An arginine on one of the target's strands is the landmark of this site, with a phenylalanine-bearing loop and a helix carrying adjacent lysines completing the surface. The target is a recombinase zinc beta ribbon domain-containing protein from metagenomes, possibly just one domain of it, and the binder is a 117-residue nanobody.

Target sequence: MKRATANQYLSKYILLRDSFPSDRDVVVCCTCGRLVSRFSNKSHAGHFIPKGMGGSSGVYYDERNCHAQGFSCNITLEGNRTEYWPFMEKKYGREVIEELRRKHRLPRRHSITEYGIMYREKYKELLKEFGLKR

Starting nanobody: EVQLVESGGGLVQPGGSLRLSCAASGGTSSNYATGWFRQAPGKEREFVAAIDWIDGNTAYADSVKGRFTISADNSKNTAYLQMNSLKPEDTAVYYCAKIWSADSYDWGQGTLVTVSS

The two are predicted to dock like this:
């Protein structure tokens, strides 16, 4: 599986996971609070610890390292690190943050293809759970 | 830690109006969405409305569309829920929330709204 295809499945899963329970078409940008359509090209799966060269880091495909962000935070503000840290600390606590920082220095535990298949199946399962076609 | 204080609840007749307020204090940032949820006796807490502070984009539960309006005043760190055309089924404790993500919220203590003849 190509890296771009695996990344699309990761993004689809993250945006659906982070969608509003009472309106699954909407996500909240975790770093600025904007309400954005899950289907918009302005909604992204933003990484807390950004990828290293070639996306080979141990946390690039770790779902705790990825959350819904809008284009302004993810691209224009380069992840909006100042607001992403407090969000991560509140949601997971310091221990998980330190674990992610340690795993970042290690190679990923699975191939690109394995992650792509995993997130494709997680996305399909989540659609079924939410009663959604897409 | 963000502290949220709801106010404006009370008893109102069907067809009446109320405005709820949610004042935020003690937080480090106002860059999160704010919303209202409600919980009727014996029911699960359900979403009512949300607004973002940046663009003013809103979301509403289908059951309140056209009747309720959420708004925000950044200068007062306060969000409002204008509830019009109230029905007995709108009776609930209304909770303000800071919405960090789909599953991460800071909750207020709630304000009771009773719609009764």
């Amino acid at each position: 599986m190509k890296r771009a295809t695996a990344n699309q499945y990761l993004s689809k899963y993250i945006l659906l996971r982070d969608s509003f329970p009472s309106d699954r078409d909407v996500v909240v940008c975790c770093t600025c609070g904007r309400l954005v359509s899950r289907f918009s090209n302005k909604s992204h799966a933003g990484h807390f610890i950004p990828k290293g060269m070639g996306g080979s880091s141990g946390v690039y495909y770790d779902e705790r390292n990825c959350h819904a962000q809008g284009f302004s935070c993810n691209i224009t503000l380069e992840g909006n690190r100042t607001e992403y840290w407090p969000f991560m600390e509140k949601k997971y606590g310091r221990e998980v943050i330190e674990e992610l920082r340690r795993k970042h220095r290690l190679p990923r535990r699975h191939s690109i293809t394995e992650y792509g298949i995993m997130y494709r199946e997680k996305y399909k399962e989540l659609l079924k759970e939410f009663g959604l076609k897409r | 830690e963000v502290q949220l204080v709801e106010s404006g609840g009370g008893l109102v007749q069907p067809g009446g109006s109320l405005r709820l307020s949610c004042a935020a204090s003690g937080g480090t940032s106002s860059n999160y969405a704010t919303g209202w949820f409600r919980q009727a006796p014996g029911k699960e807490r359900e979403f009512v409305a949300a607004i973002d502070w940046i663009d003013g984009n809103t979301a509403y539960a289908d059951s309140v569309k056209g009747r309720f309006t959420i708004s925000a005043d950044n200068s007062k760190n306060t969000a409002y829920l204008q509830m019009n055309s109230l029905k007995p089924e709108d009776t609930a404790v209304y909770y303000c929330a800071k919405i960090w993500s789909a599953d991460s919220y800071d909750w207020g203590q709630g304000t009771l709204v009773t719609v009764s003849s």

Every structure and effect here comes from computational prediction, and none has been confirmed by experiment. Numbering runs sequentially along each chain and follows no antibody scheme.

At the start, the binder's CDR2 meets target R34 and L35, and its framework F47 rests on target F20 and S22. CDR3 reaches both the F20 loop and the target helix bearing F87, K90 and K91. Each design is built on the best so far, the current lead.

## Design 1: I54W and D106Y

Binder I54, in CDR2, packs against target R34, while D106, in CDR3, forms a salt bridge with target K90. With I54W and D106Y on the binder, predicted affinity falls far below that of the starting design.

The variant has no reliable pose, so there are no new contacts to read. Tryptophan may be too bulky beside R34, and tyrosine gives up the charge pairing with K90, but either mutation could be responsible. Neither is kept.

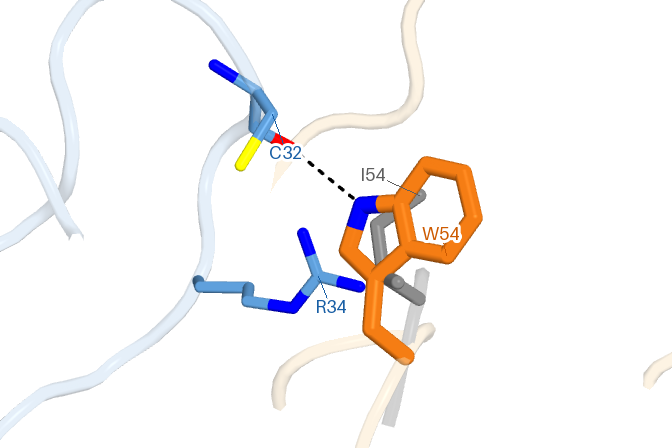
I54W near target C32 and R34, with the old side chain in gray, the new one in orange and the target's residues in blue. Only one of the repeated predictions is pictured each time, with dashes for its possible hydrogen bonds; only those that persist from model to model count as bonds in the text.

## Design 2: N31L and I54K

N31L changes a CDR1 residue that only grazes target T31, C32, G33 and E83, and I54K again replaces the isoleucine lying against target R34. Versus the current lead, the pair is predicted to bind much worse.

Again the model cannot place the binder with confidence. A lysine next to an arginine invites repulsion, although N31L may share the blame. Both are dropped.

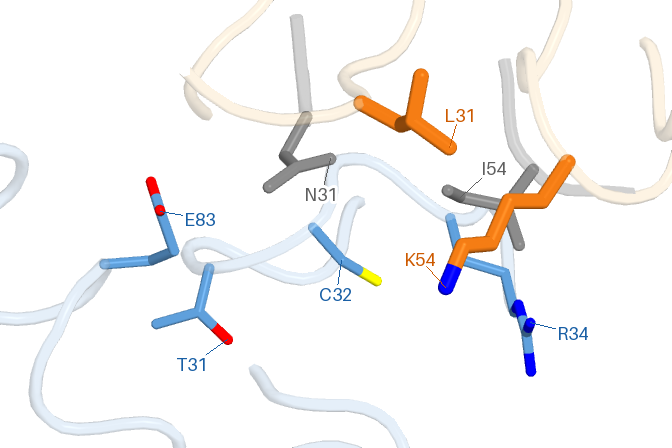
N31L and I54K with target T31, C32, R34 and E83.

## Design 3: I54D

This time the isoleucine on target R34 is changed alone, to aspartate. Following I54D, the binder's computed affinity decreases sharply relative to the current lead.

No dependable pose emerges, even though the charge complements arginine. Binder D52 and D55 are already close to R34, so another carboxylate may crowd the loop with negative charge while removing useful nonpolar packing. Aromatic, basic and acidic replacements have all appeared in much poorer designs, which suggests that a compact hydrophobe suits this spot. I54 stays.

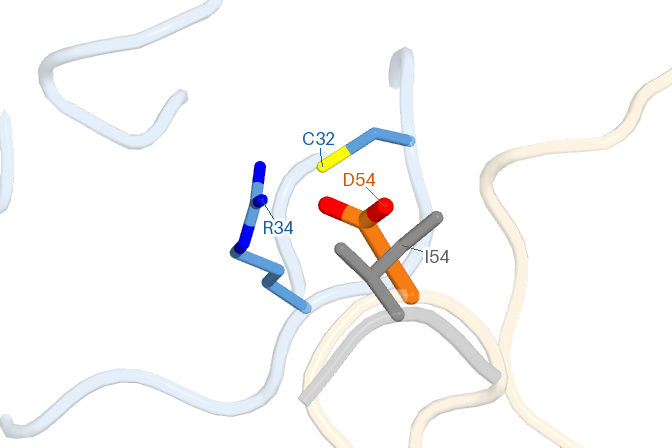
I54D laid onto the earlier design's pose, beside target C32 and R34.

## Design 4: S104L

Binder S104, in CDR3, makes only glancing contact with target K90. By the prediction, S104L probably improves binding, and by a large margin.

The leucine packs against target F87, K90 and K91. Lysine has a long hydrocarbon stem beneath its charge, so these helix residues plausibly offer a greasy patch that serine is too small and polar to use. Elsewhere, binder Y32 gains a backbone-to-backbone hydrogen bond with target C32, and binder A102 shifts from target D18 to S19 and F20. This becomes the current lead.

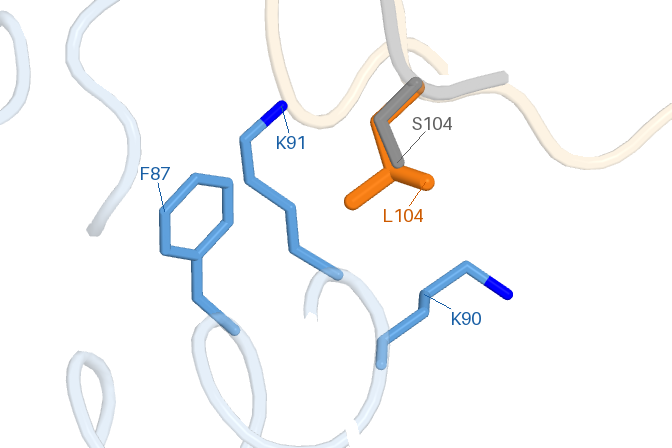
S104L with target F87, K90 and K91.

## Design 5: D52Y

In CDR2, binder D52 packs on target R34 and hydrogen-bonds to the backbone of target L35. Variant D52Y behaves in the model as a badly compromised binder beside the current lead.

The tyrosine lies on target G33 and L35 but keeps neither original contact. Binder Y32 and N57 also lose their hydrogen bonds to the target backbone, and I54 comes off target C32. The ring probably pushes the loops away from a strand that a short polar residue can approach closely. D52 is retained.

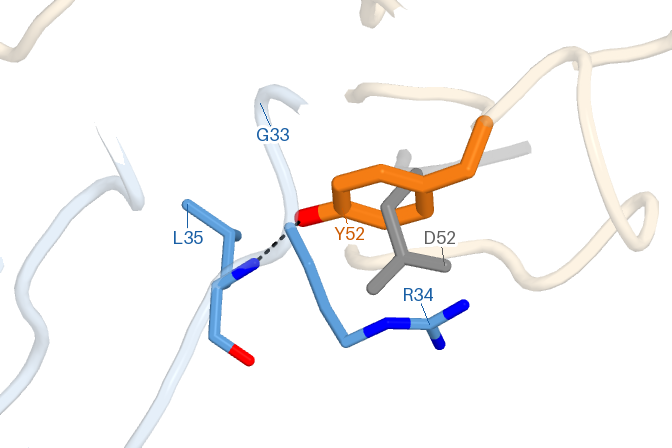
D52Y with target G33, R34 and L35.

## Design 6: A102E and L104F

Both mutations are in CDR3, where A102 touches target S19 and F20, and L104 covers target F87, K90 and K91. With A102E and L104F, modelled affinity drops well below the current lead's.

The pose is too uncertain to interpret. Glutamate would bring charge near target F20 and the acidic D18, and a rigid ring may fit the helix less well than leucine. The two effects cannot be separated, and both mutations are discarded.

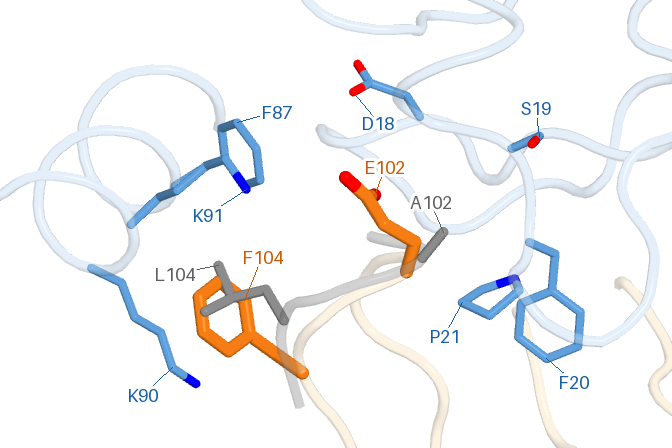
A102E and L104F with target D18, S19, F20, P21, F87, K90 and K91.

## Design 7: Y32S and L104I

Y32S alters the CDR1 residue whose backbone bonds to target C32, and L104I swaps the leucine on target F87, K90 and K91 for its isomer. Versus the current lead, this design is expected to bind worse.

The serine merely brushes target C32 and G33, without the hydrogen bond, so the tyrosine side chain may help hold the backbone in place. Isoleucine, which branches closer to the main chain, keeps the lysines but misses F87. Binder A102 also leaves target S19. Either mutation could explain the decline, and neither goes forward.

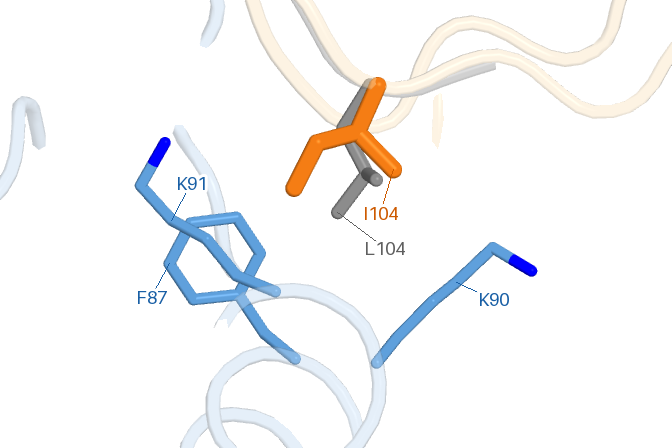
L104I with target F87, K90 and K91.

## Design 8: S30G and A59V

Binder S30, in CDR1, scarcely reaches target C32, and A59, in CDR2, is just as marginal against target L35. Following S30G and A59V, predicted affinity increases over the current lead.

The glycine has no persistent target contact, whereas the valine packs on target D23 and V26. Binder A50 gains target F20 and D52 gains L35, though A102 loses S19. Filling spare room beside V26 is an attractive explanation, but glycine could also help by letting CDR1 relax. Both mutations enter the current lead.

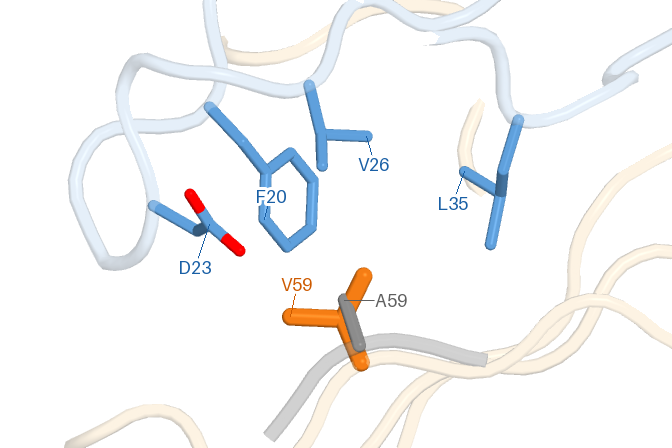
A59V with target F20, D23, V26 and L35.

## Design 9: N31T and D55F

Binder N31 now rests on target C32, while D55, in CDR2, packs against target R34 and forms a salt bridge with it. Together, N31T and D55F probably make no real difference to predicted binding.

The threonine hydrogen-bonds to the backbone of target C32, and the phenylalanine keeps the packing on R34 without the salt bridge. Binder A50 loses target F20, and I54 loses R34. Gains and losses may cancel, or both positions may simply be tolerant. The current lead stands.

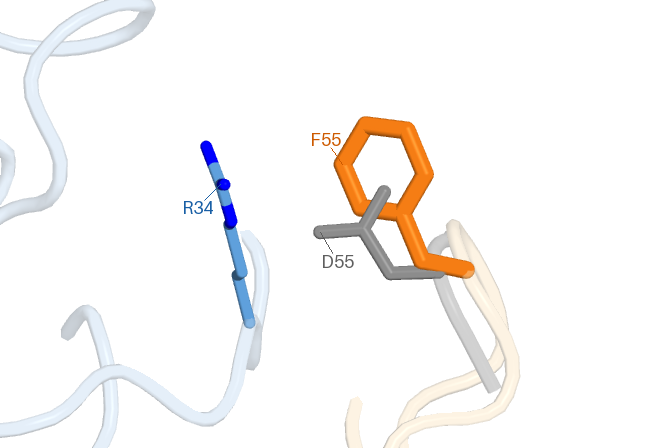
D55F beside target R34.

## Design 10: L104A

This mutation alone trims the CDR3 leucine lying across target F87, K90 and K91. Variant L104A behaves as a weaker binder than the current lead in the prediction.

Alanine barely reaches the lysines and loses F87, and a new backbone hydrogen bond from binder Y105 to target K90 does not make up for it. Together with S104L, this argues that the position needs enough nonpolar bulk to span the helix patch. Leucine remains.

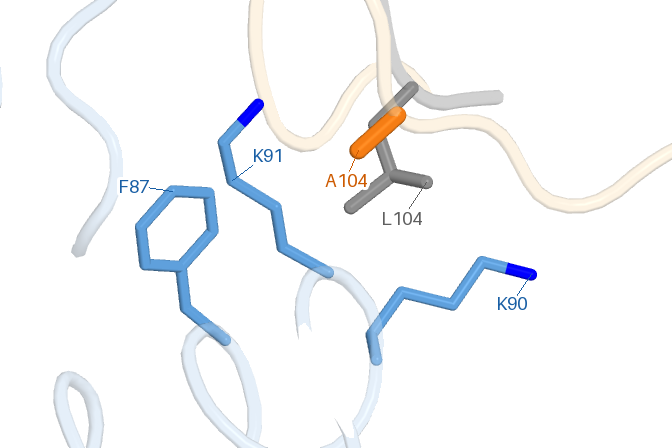
L104A with target F87, K90 and K91.

## Design 11: N57K and V59W

In CDR2, N57 hydrogen-bonds to the backbone of target L35, and V59 sits on target D23 and V26. With N57K and V59W on the binder, computed affinity is greatly decreased relative to the current lead.

The lysine finds no lasting partner, and the tryptophan packs on V26 and L35 but leaves D23. Binder D52 gains a salt bridge with target R34, while Y32 and A102 pick up packing on target C32 and D18. However, binder A33, D52 and I54 lose their packing on target G33, L35 and C32, respectively. The missing hydrogen bond or an oversized ring could each unseat the binder along this strand. Neither mutation is adopted.

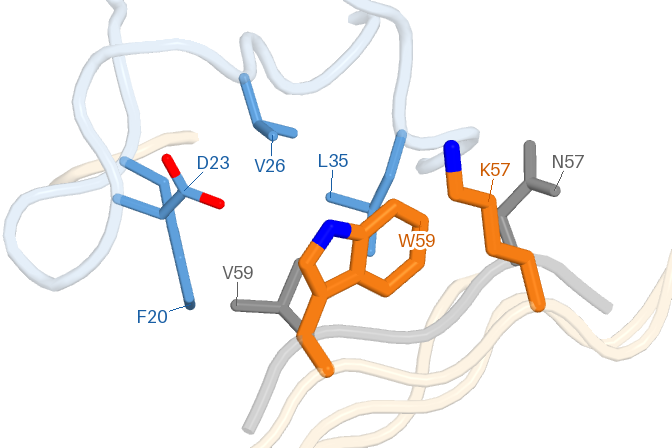
V59W and N57K with target F20, D23, V26 and L35.

## Design 12: A102P

Binder A102, in CDR3, now packs on target F20. Versus the current lead, A102P is predicted to bind about equally well.

Proline spreads across target D18, S19, F20 and V28, but binder I99 loses target V28 and S101 loses target F87. The stiffer loop seems to redistribute its contacts without improving the overall fit, so alanine stays.

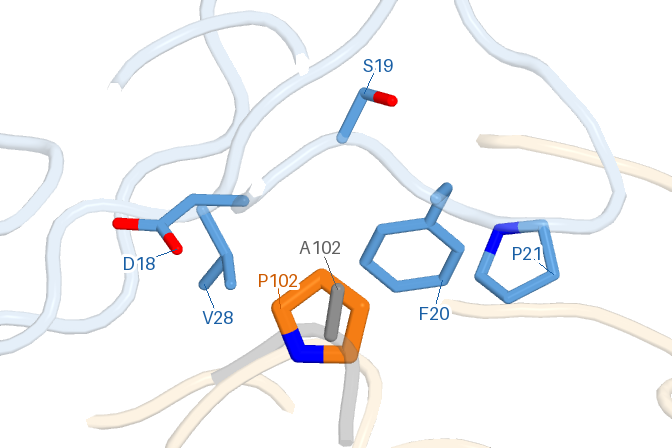
A102P with target D18, S19, F20, P21 and V28.

## Design 13: N31T

Here the CDR1 asparagine on target C32 is replaced on its own. Following N31T, modelled affinity is maintained at roughly the current lead's level.

The threonine only skims target T31, C32 and G33, and binder A50 loses target F20. The hydrogen bond seen in design 9 does not recur, which suggests it is incidental. N31 is kept.

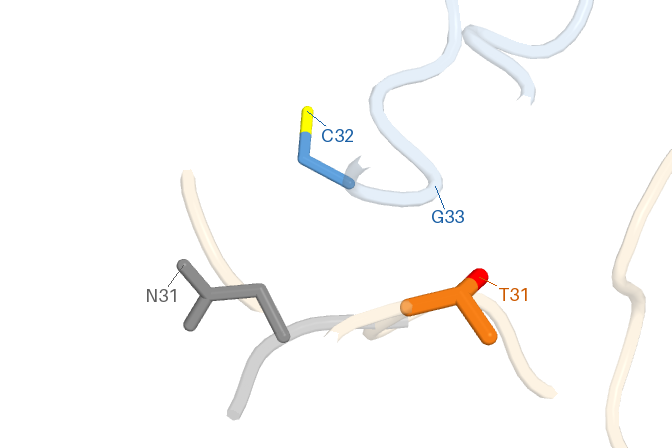
N31T with target C32 and G33.

## Design 14: D55F

The other half of design 9 replaces the CDR2 aspartate that packs and pairs with target R34. D55F probably leaves predicted binding about where it is in the current lead.

Phenylalanine still packs on R34, and binder A50 again loses target F20. An aromatic face can interact favorably with arginine and may stand in for the salt bridge, or that bridge may contribute little. D55 stays.

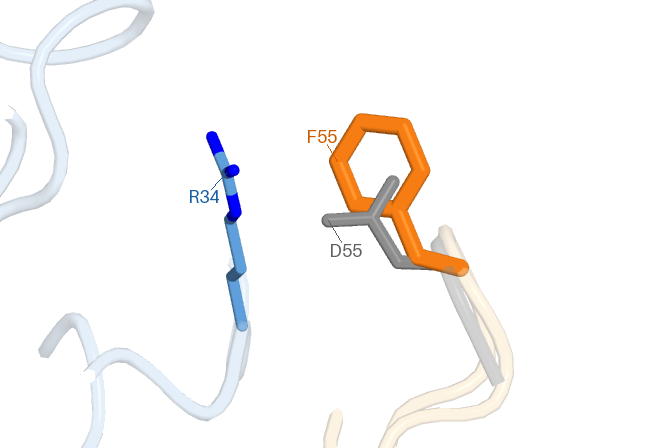
D55F beside target R34.

## Design 15: G56R and V59F

Binder G56, in CDR2, has no consistent contact with the target, while V59 packs on target D23 and V26. The variant with G56R and V59F behaves in the model as an improved binder over the current lead.

The arginine makes no stable contact either. Phenylalanine keeps D23 and V26 and extends to target F20 and L35, while binder F47 and A50 give up F20. The ring plausibly links the target's loop and strands through one nonpolar patch, though an indirect contribution from G56R cannot be excluded. Both mutations are carried forward.

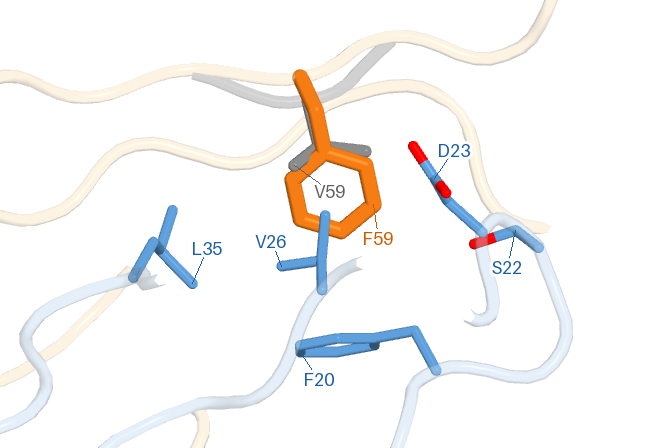
V59F with target F20, S22, D23, V26 and L35.

## What the target wants

Design 15 is the best overall. It differs from the start by S30G, G56R, A59F and S104L, has a confidently modelled interface, and is predicted to bind far better than the starting nanobody.

Final nanobody: EVQLVESGGGLVQPGGSLRLSCAASGGTSGNYATGWFRQAPGKEREFVAAIDWIDRNTFYADSVKGRFTISADNSKNTAYLQMNSLKPEDTAVYYCAKIWSADLYDWGQGTLVTVSS

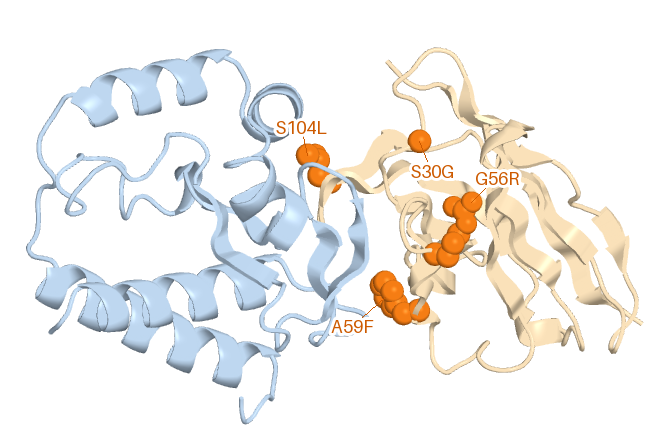
The whole final complex, with the target in pale blue, the binder in pale orange and the side chains that differ from the start as orange spheres.

The predictions favor covering two nonpolar patches. On the target helix, F87 and the stems of K90 and K91 suit leucine at binder position 104, the best-supported gain. It is flanked by W100 and by the salt bridges from D103 and D106, whose individual worth is untested. Target F20, V26 and L35 appear to suit phenylalanine at binder position 59, although that position only ever changes alongside another.

Along the target's C32 to L35 stretch, the predictions favor a close fit: a short polar D52 and a compact hydrophobic I54 on the binder, with Y32 and N57 bonding to the target backbone. There is more latitude at binder positions 31, 55 and 102, which accept threonine, phenylalanine and proline, respectively, without predicted gain.

The clearest things to avoid are tyrosine at binder position 52, aspartate at 54 and a small side chain at 104. Lysine or tryptophan at 54, lysine at 57, tryptophan at 59, glutamate at 102, and phenylalanine or isoleucine at 104 are also suspect, though each is seen only with another mutation.